Researcher: The target is a putative quinol monooxygenase from Paenibacillaceae, possibly a single domain of it: MIIIHADLNVLPDKKEAFLEAVKPLIRASQAEKGCIRYTLMHEVGEEKLIYTFVEEWEDQAALDFHNATDHFITFDKLVPSLTSGKTMKVLTTTDTK

The starting binder is a nanobody, numbered sequentially along its chain: QVQLVESGGGLVQAGGSLRLSCAASGRTSNITAQGWFRQAPGKEREFVAVVNSRGGNTDYAHSVKGRFTISRDNAKNTVYLQMNSLKPEDTAVYYCAVEVRRGYYIFYYYWGQGTQVTVSS

Predicted structure:
């Protein structure tokens, strides 16, 4: 299983545009065969516009497929205009027995 | 930590050509991608083209594919946008942008000041 935590630092004037762009991405990603989890999270009570994608993929082939999808590529091209930066953690686990 | 200086904008008639340049200075070894965006009056900033620093892979917005070419001169830390067959709808402020890796997991975006491109009919 591959786990991704991606923090996105959303620009103050881009919150609405960001959340609208994320909705079709999440729906399409959750429909992919190899997708275990695909969610966008925000810390309760946090006023900073830091949003976290929490993704879980069955294997590398599933993640590679996702990265080539139109819904991911379309969103990824927008990220520089909606955010000031991001973090990307990619973890491999064997905890799904 | 990265400064971007854009040049090459101007006024051109429809069907003409322009070449935009974006010179990067500072900590340029950590640049992972370089690209161009544009913003027409009253519209959102939109993606135009990108080149990855490794492998040199490129991608384009559908509206400019076949007319625009992005390229990079690694020796000069400069990215170019060759714009051919320009149309009035290409009129916009063009912005250079870079993605910079800062640390193991952390990425930041830096922008140039923008250069105006005006295409008259």

How does it sit?

Modeller: Every structure and outcome I describe is a model's prediction, with no measurement behind it. The binder's CDR3 runs alongside a target strand, making backbone hydrogen bonds from Y105 to M88, F107 to K86 and Y109 to S84. Its framework lies against the neighbouring helix, with F37 and W111 on the target's P80 and S81, and F47 on K77. Salt bridges join the binder's D59, E44 and E99 to the target's K77, K14 and K86, respectively. This is our initial template, meaning the best design so far, against which each replacement is judged.

Researcher: What does Y105->G in CDR3 do? Besides its backbone bond, the tyrosine rests against the target's M88 and K89.

Modeller: That design outperforms the template in silico by a wide margin and takes its place. G105 gives up the side-chain packing but keeps the backbone bond to M88. Lost contacts don't explain a gain, so I infer that glycine's conformational freedom lets the loop settle more comfortably beside the strand.

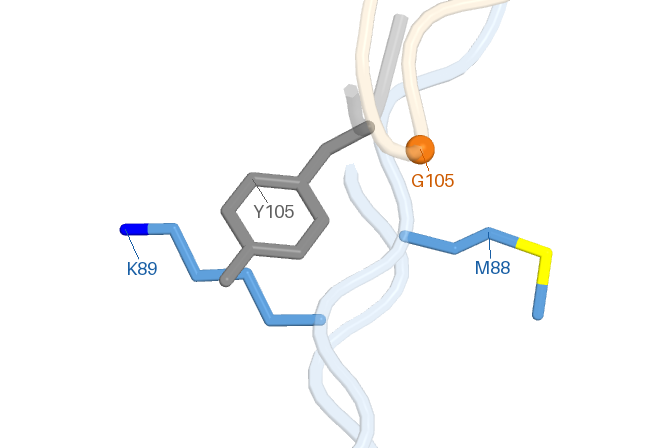
Y105->G beside the target's M88 and K89, with the old side chain gray, the new residue orange and target residues blue. The close-ups each come from a single predicted structure, whose polar contacts are dashed; the text goes by what most predictions agree on, which may be fewer bonds.

Researcher: With G105 in place, what about Y108->L? This CDR3 tyrosine only grazes the target's S84 and G85.

Modeller: Predicted binding is essentially unchanged, so Y108 stays. Leucine brushes the same residues just as lightly, which suggests that the ring contributes little to the interface.

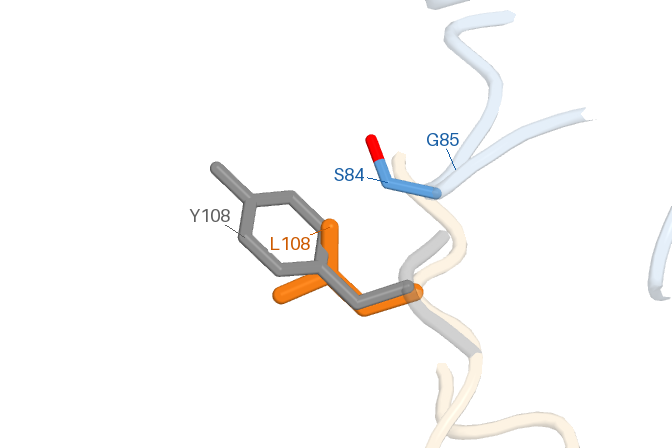
Y108->L near the target's S84 and G85.

Researcher: And Y109->L next door? In the template, Y109 lies against the target's V79, P80, S84 and G85, and bonds to the S84 backbone.

Modeller: The replacement is predicted to diminish binding sharply, and we keep tyrosine. The design has no reliable placement on the target, so I can't describe new contacts. Leucine is hydrophobic but shorter and branched, and probably can't cover the junction of helix and strand as a flat ring does.

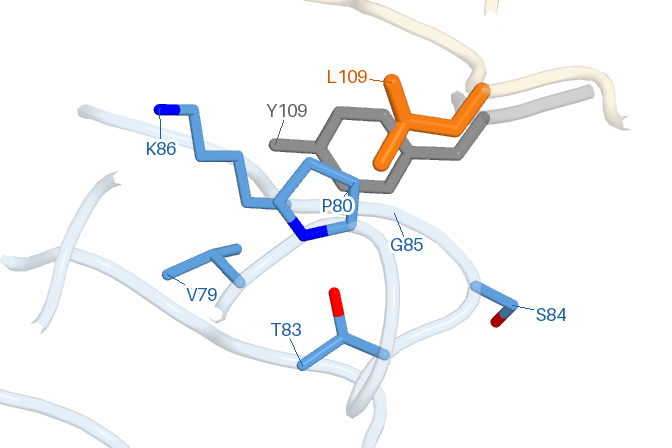
Y109->L laid onto the template's pose, with the target's V79, P80 and T83 through K86.

Researcher: How does I106->T fare? That CDR3 isoleucine sits against the target's T87.

Modeller: It comes out level with the template in silico, and I106 remains. Threonine makes a hydrogen bond to T87 in place of the packing. The target's threonine offers both a methyl and a hydroxyl, so either kind of partner may suit it about equally.

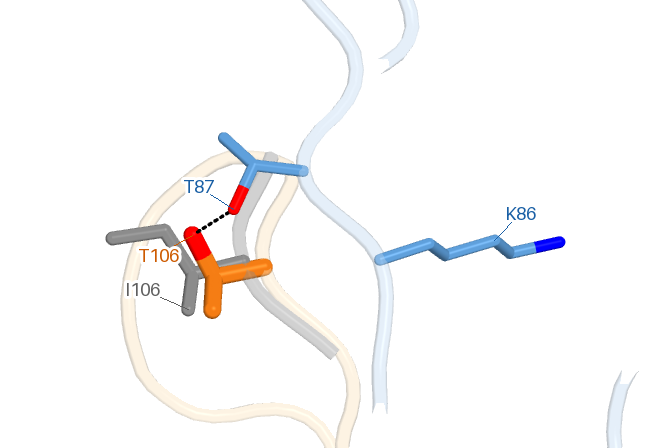
I106->T beside the target's K86 and T87.

Researcher: Suppose we make Y108->W, putting a larger ring where tyrosine skims the target's S84 and G85?

Modeller: The prediction hardly moves, and the template stands. Tryptophan also makes only glancing contact with those residues. Its extra surface apparently finds nothing more of the target to cover.

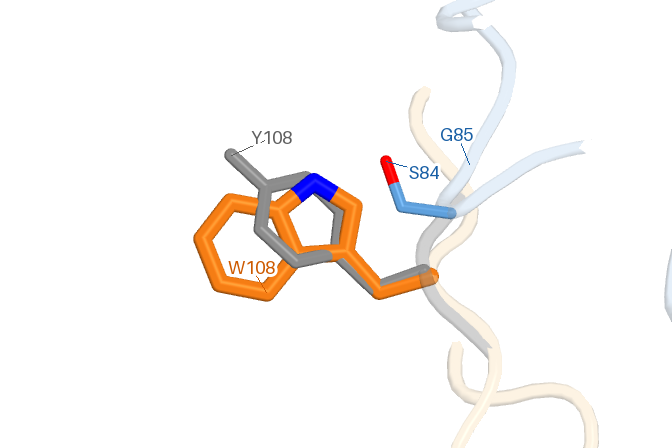
Y108->W near the target's S84 and G85.

Researcher: What of Y109->N, replacing the ring that spans the target's V79, P80, S84 and G85?

Modeller: This design underperforms badly in silico and is set aside. No trustworthy pose emerges. Asparagine is small and polar, likely a poor cover for valine and proline. It has the backbone atoms needed to bond to S84, but those alone don't seem to be enough.

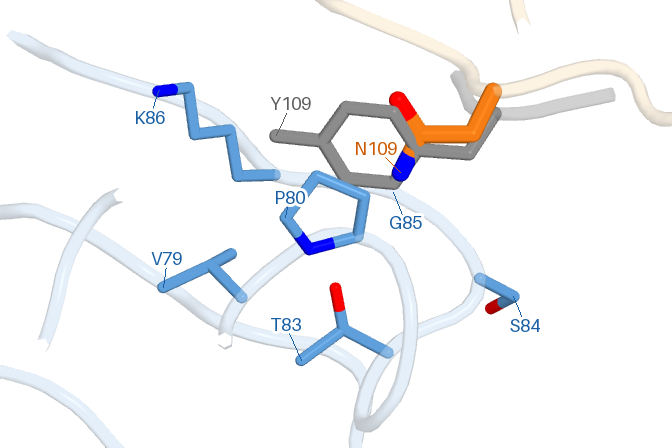
Y109->N with the target's V79, P80 and T83 through K86.

Researcher: And F107->Y in CDR3? The phenylalanine leans on the target's K86 and bonds to its backbone.

Modeller: Binding is predicted to stay about the same, so we retain F107. Tyrosine preserves both the packing and the backbone bond. Either ring can lie along the hydrocarbon stretch of a lysine, and the added hydroxyl brings no evident benefit.

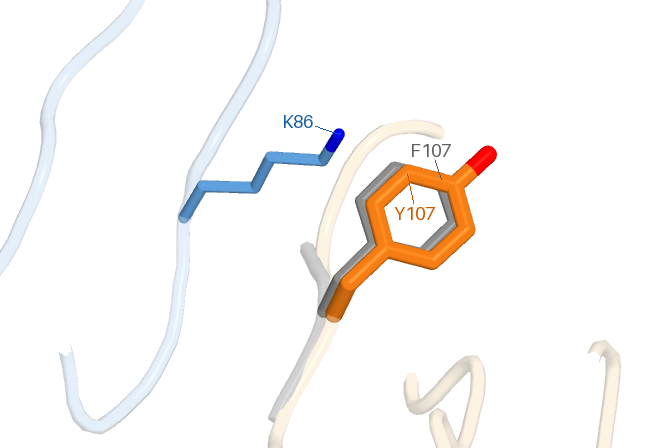
F107->Y beside the target's K86.

Researcher: What happens with Y104->P? This CDR3 tyrosine has no consistent contact with the target.

Modeller: Proline is predicted to boost binding, and this design, carrying P104 and G105, becomes the template. P104 just brushes the target's M88, which seems too little to account for the gain. Proline restricts the backbone and often forms a turn with a following glycine, so it may help shape the loop for pairing with the strand.

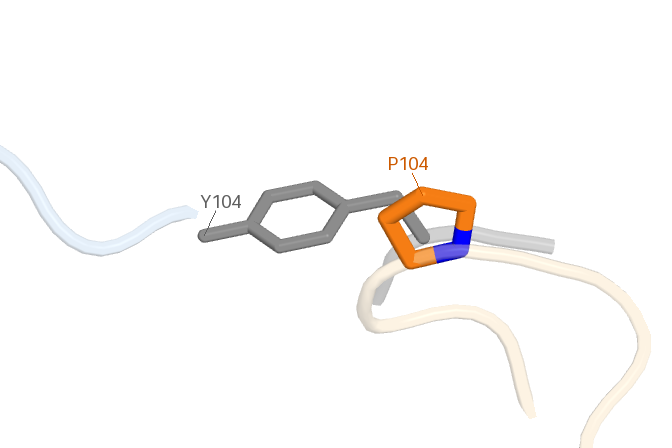
Y104->P, with no target residue close enough to be drawn.

Researcher: Over in CDR2, how about G55->S? The glycine makes no lasting contact with the target.

Modeller: In silico the design is on a par with the template, which keeps G55. Serine doesn't engage the target either, and the loop appears to tolerate a small side chain here.

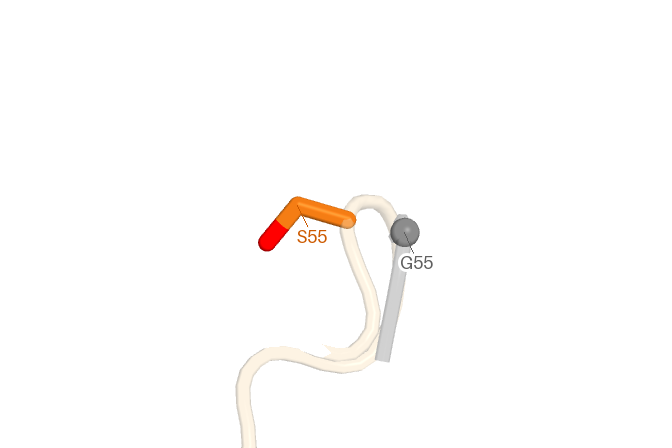
G55->S, with no target residue within drawing range.

Researcher: Now that the template has P104, what does I106->T do? The isoleucine still rests on the target's T87.

Modeller: Again there is no appreciable predicted change, and isoleucine stays. Threonine forms its hydrogen bond to T87 as before, so the nearby proline doesn't seem to alter the even trade between packing and polar contact.

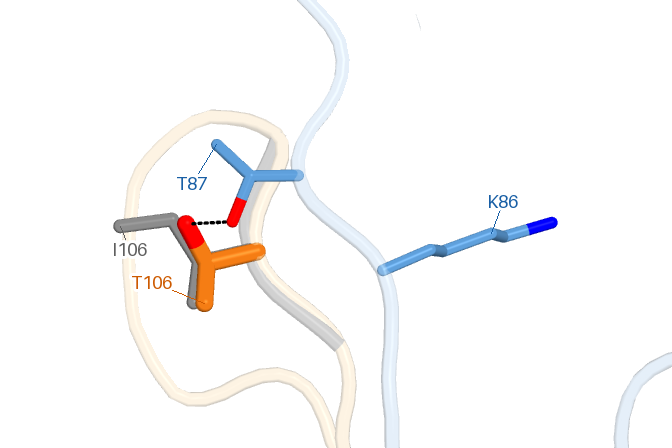
I106->T in the P104 template, beside the target's K86 and T87.

Researcher: And Y108->L on this template, where the tyrosine still sits at the fringe of the target's S84 and G85?

Modeller: The two designs are comparable in silico, so the replacement isn't adopted. Leucine keeps the same faint contact. Side chains alternate sides along an extended chain, so this one may point away from the surface that F107 and Y109 use.

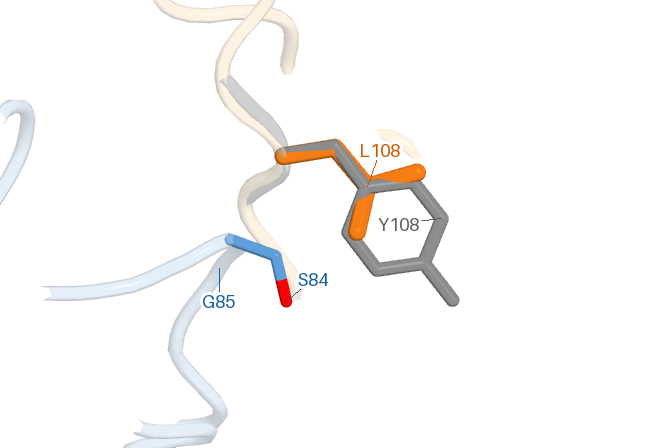
Y108->L in the P104 template, near the target's S84 and G85.

Researcher: Consider F107->N. The ring there lies along the target's K86, and the two backbones are hydrogen bonded.

Modeller: That design underperforms the template in silico, and F107 is kept. Asparagine holds the backbone bond but loses the packing against K86. Since phenylalanine and tyrosine do equally well, the likely reason is that a short amide can't cover the lysine as a ring can.

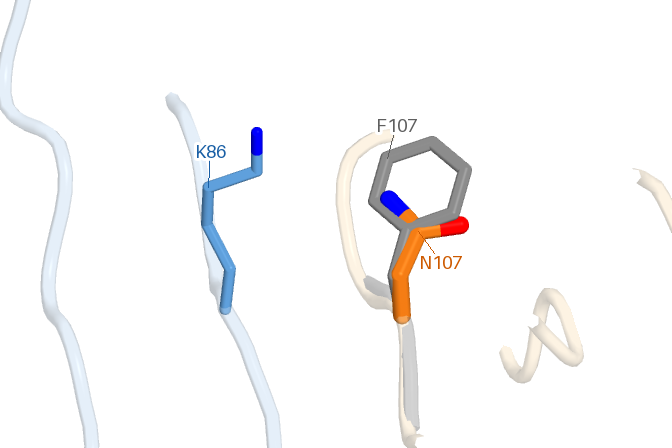
F107->N beside the target's K86.

Researcher: What about G105->V? The glycine meets the target only through its backbone bond to M88.

Modeller: Valine is predicted to diminish binding greatly, so G105 stays. Yet it keeps the bond and nestles against the target's T87, M88 and K89. The binder's F107 also reaches M88, and its E99 forms a salt bridge with K86 that the template lacks. These contacts don't explain the loss. Both tyrosine and valine add packing here and fall well short of glycine, so I suspect the loop needs a backbone shape that their side chains hinder.

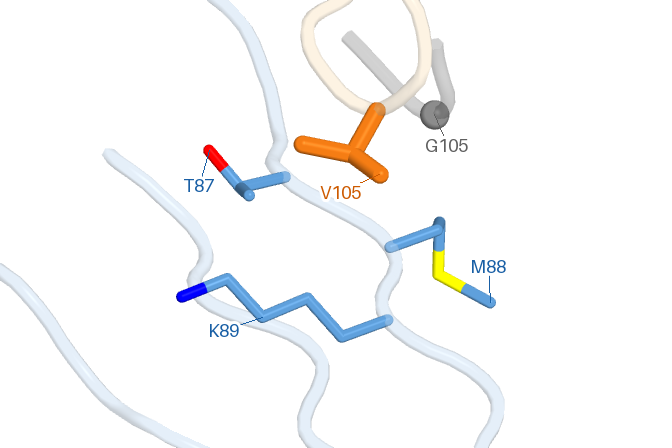
G105->V beside the target's T87, M88 and K89.

Researcher: How does Y109->K do? It swaps the tyrosine over the target's V79, P80, S84 and G85 for a long, charged side chain.

Modeller: It underperforms heavily in silico, leaving the template as it is. The model can't place this design with any assurance. A flexible, charged chain is probably a poor match for that uncharged patch. What lysine shares with leucine and asparagine is the lack of a broad ring, which may be the common cause.

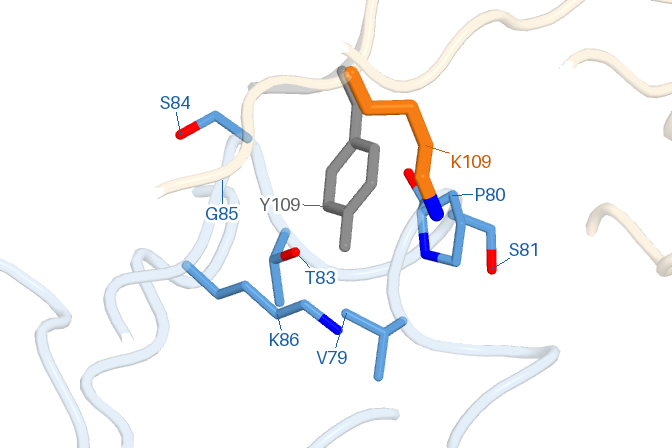
Y109->K laid onto the template's pose, with the target's V79, P80, S81 and T83 through K86.

Researcher: And I106->V, shortening the side chain that meets the target's T87?

Modeller: Predicted binding holds steady, and we stay with isoleucine. Valine makes only light contact with the target's K86 and T87, so close packing here seems dispensable. Isoleucine, threonine and valine all branch next to the backbone and suit extended chains, which may be why they are interchangeable.

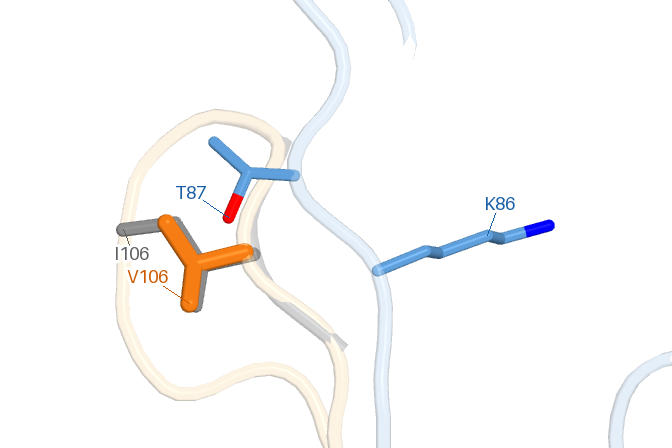
I106->V beside the target's K86 and T87.

Researcher: What does S53->V do in CDR2? The serine has no regular partner on the target.

Modeller: It makes no real difference in silico, and S53 remains. Valine likewise stays clear of the target, so its added hydrophobic surface presumably has nothing there to work with.

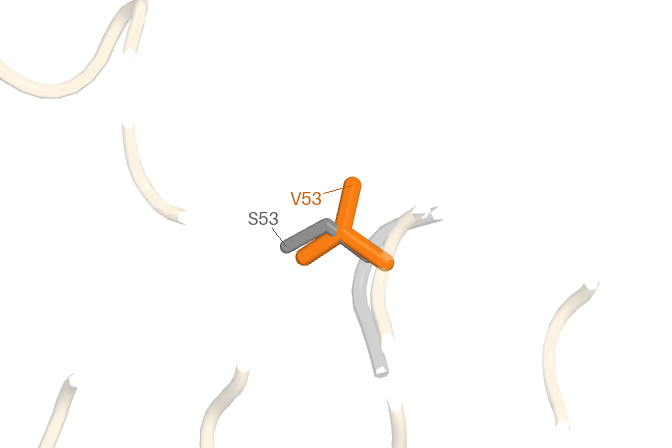
S53->V, with no target residue near enough to be drawn.

Researcher: Which design comes out best overall?

Modeller: The one with Y104->P and Y105->G. It far outperforms the starting design in silico, though its predicted interface is only moderately confident. Its sequence is: QVQLVESGGGLVQAGGSLRLSCAASGRTSNITAQGWFRQAPGKEREFVAVVNSRGGNTDYAHSVKGRFTISRDNAKNTVYLQMNSLKPEDTAVYYCAVEVRRGPGIFYYYWGQGTQVTVSS

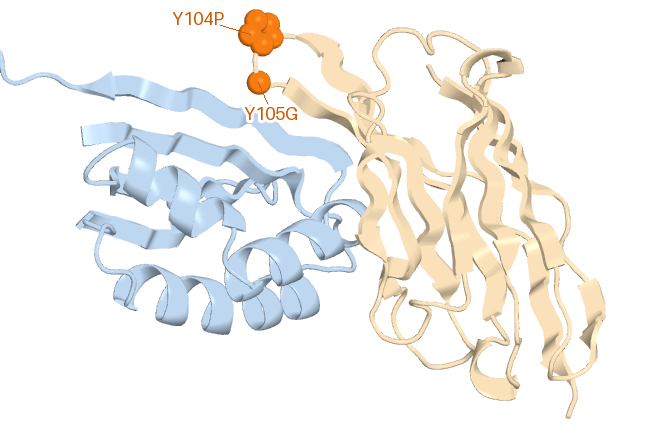
The whole final complex, with the target pale blue, the binder pale orange and the side chains that differ from the start as orange spheres.

Researcher: So what does this target want from a binder?

Modeller: The predictions favor a CDR3 that pairs with the target's strand, backbone to backbone, through G105 to M88, F107 to K86 and Y109 to S84. They favor glycine at binder position 105 and proline just before it, probably for loop shape. Position 109 does best with its tyrosine across the target's V79, P80, S84 and G85, and position 107 with phenylalanine or tyrosine along K86.

On the target's helix, the binder's aromatic F37 and W111 cover P80 and S81, while F47 and the acidic D59 meet K77. These contacts persist in the final design, but no replacement tests them. Binder positions 106 and 108 accept the alternatives tried, as do 53 and 55, away from the interface.

The predictions argue against leucine, asparagine or lysine at 109, asparagine at 107, and tyrosine or valine at 105, even though those last two touch more of the target than glycine does.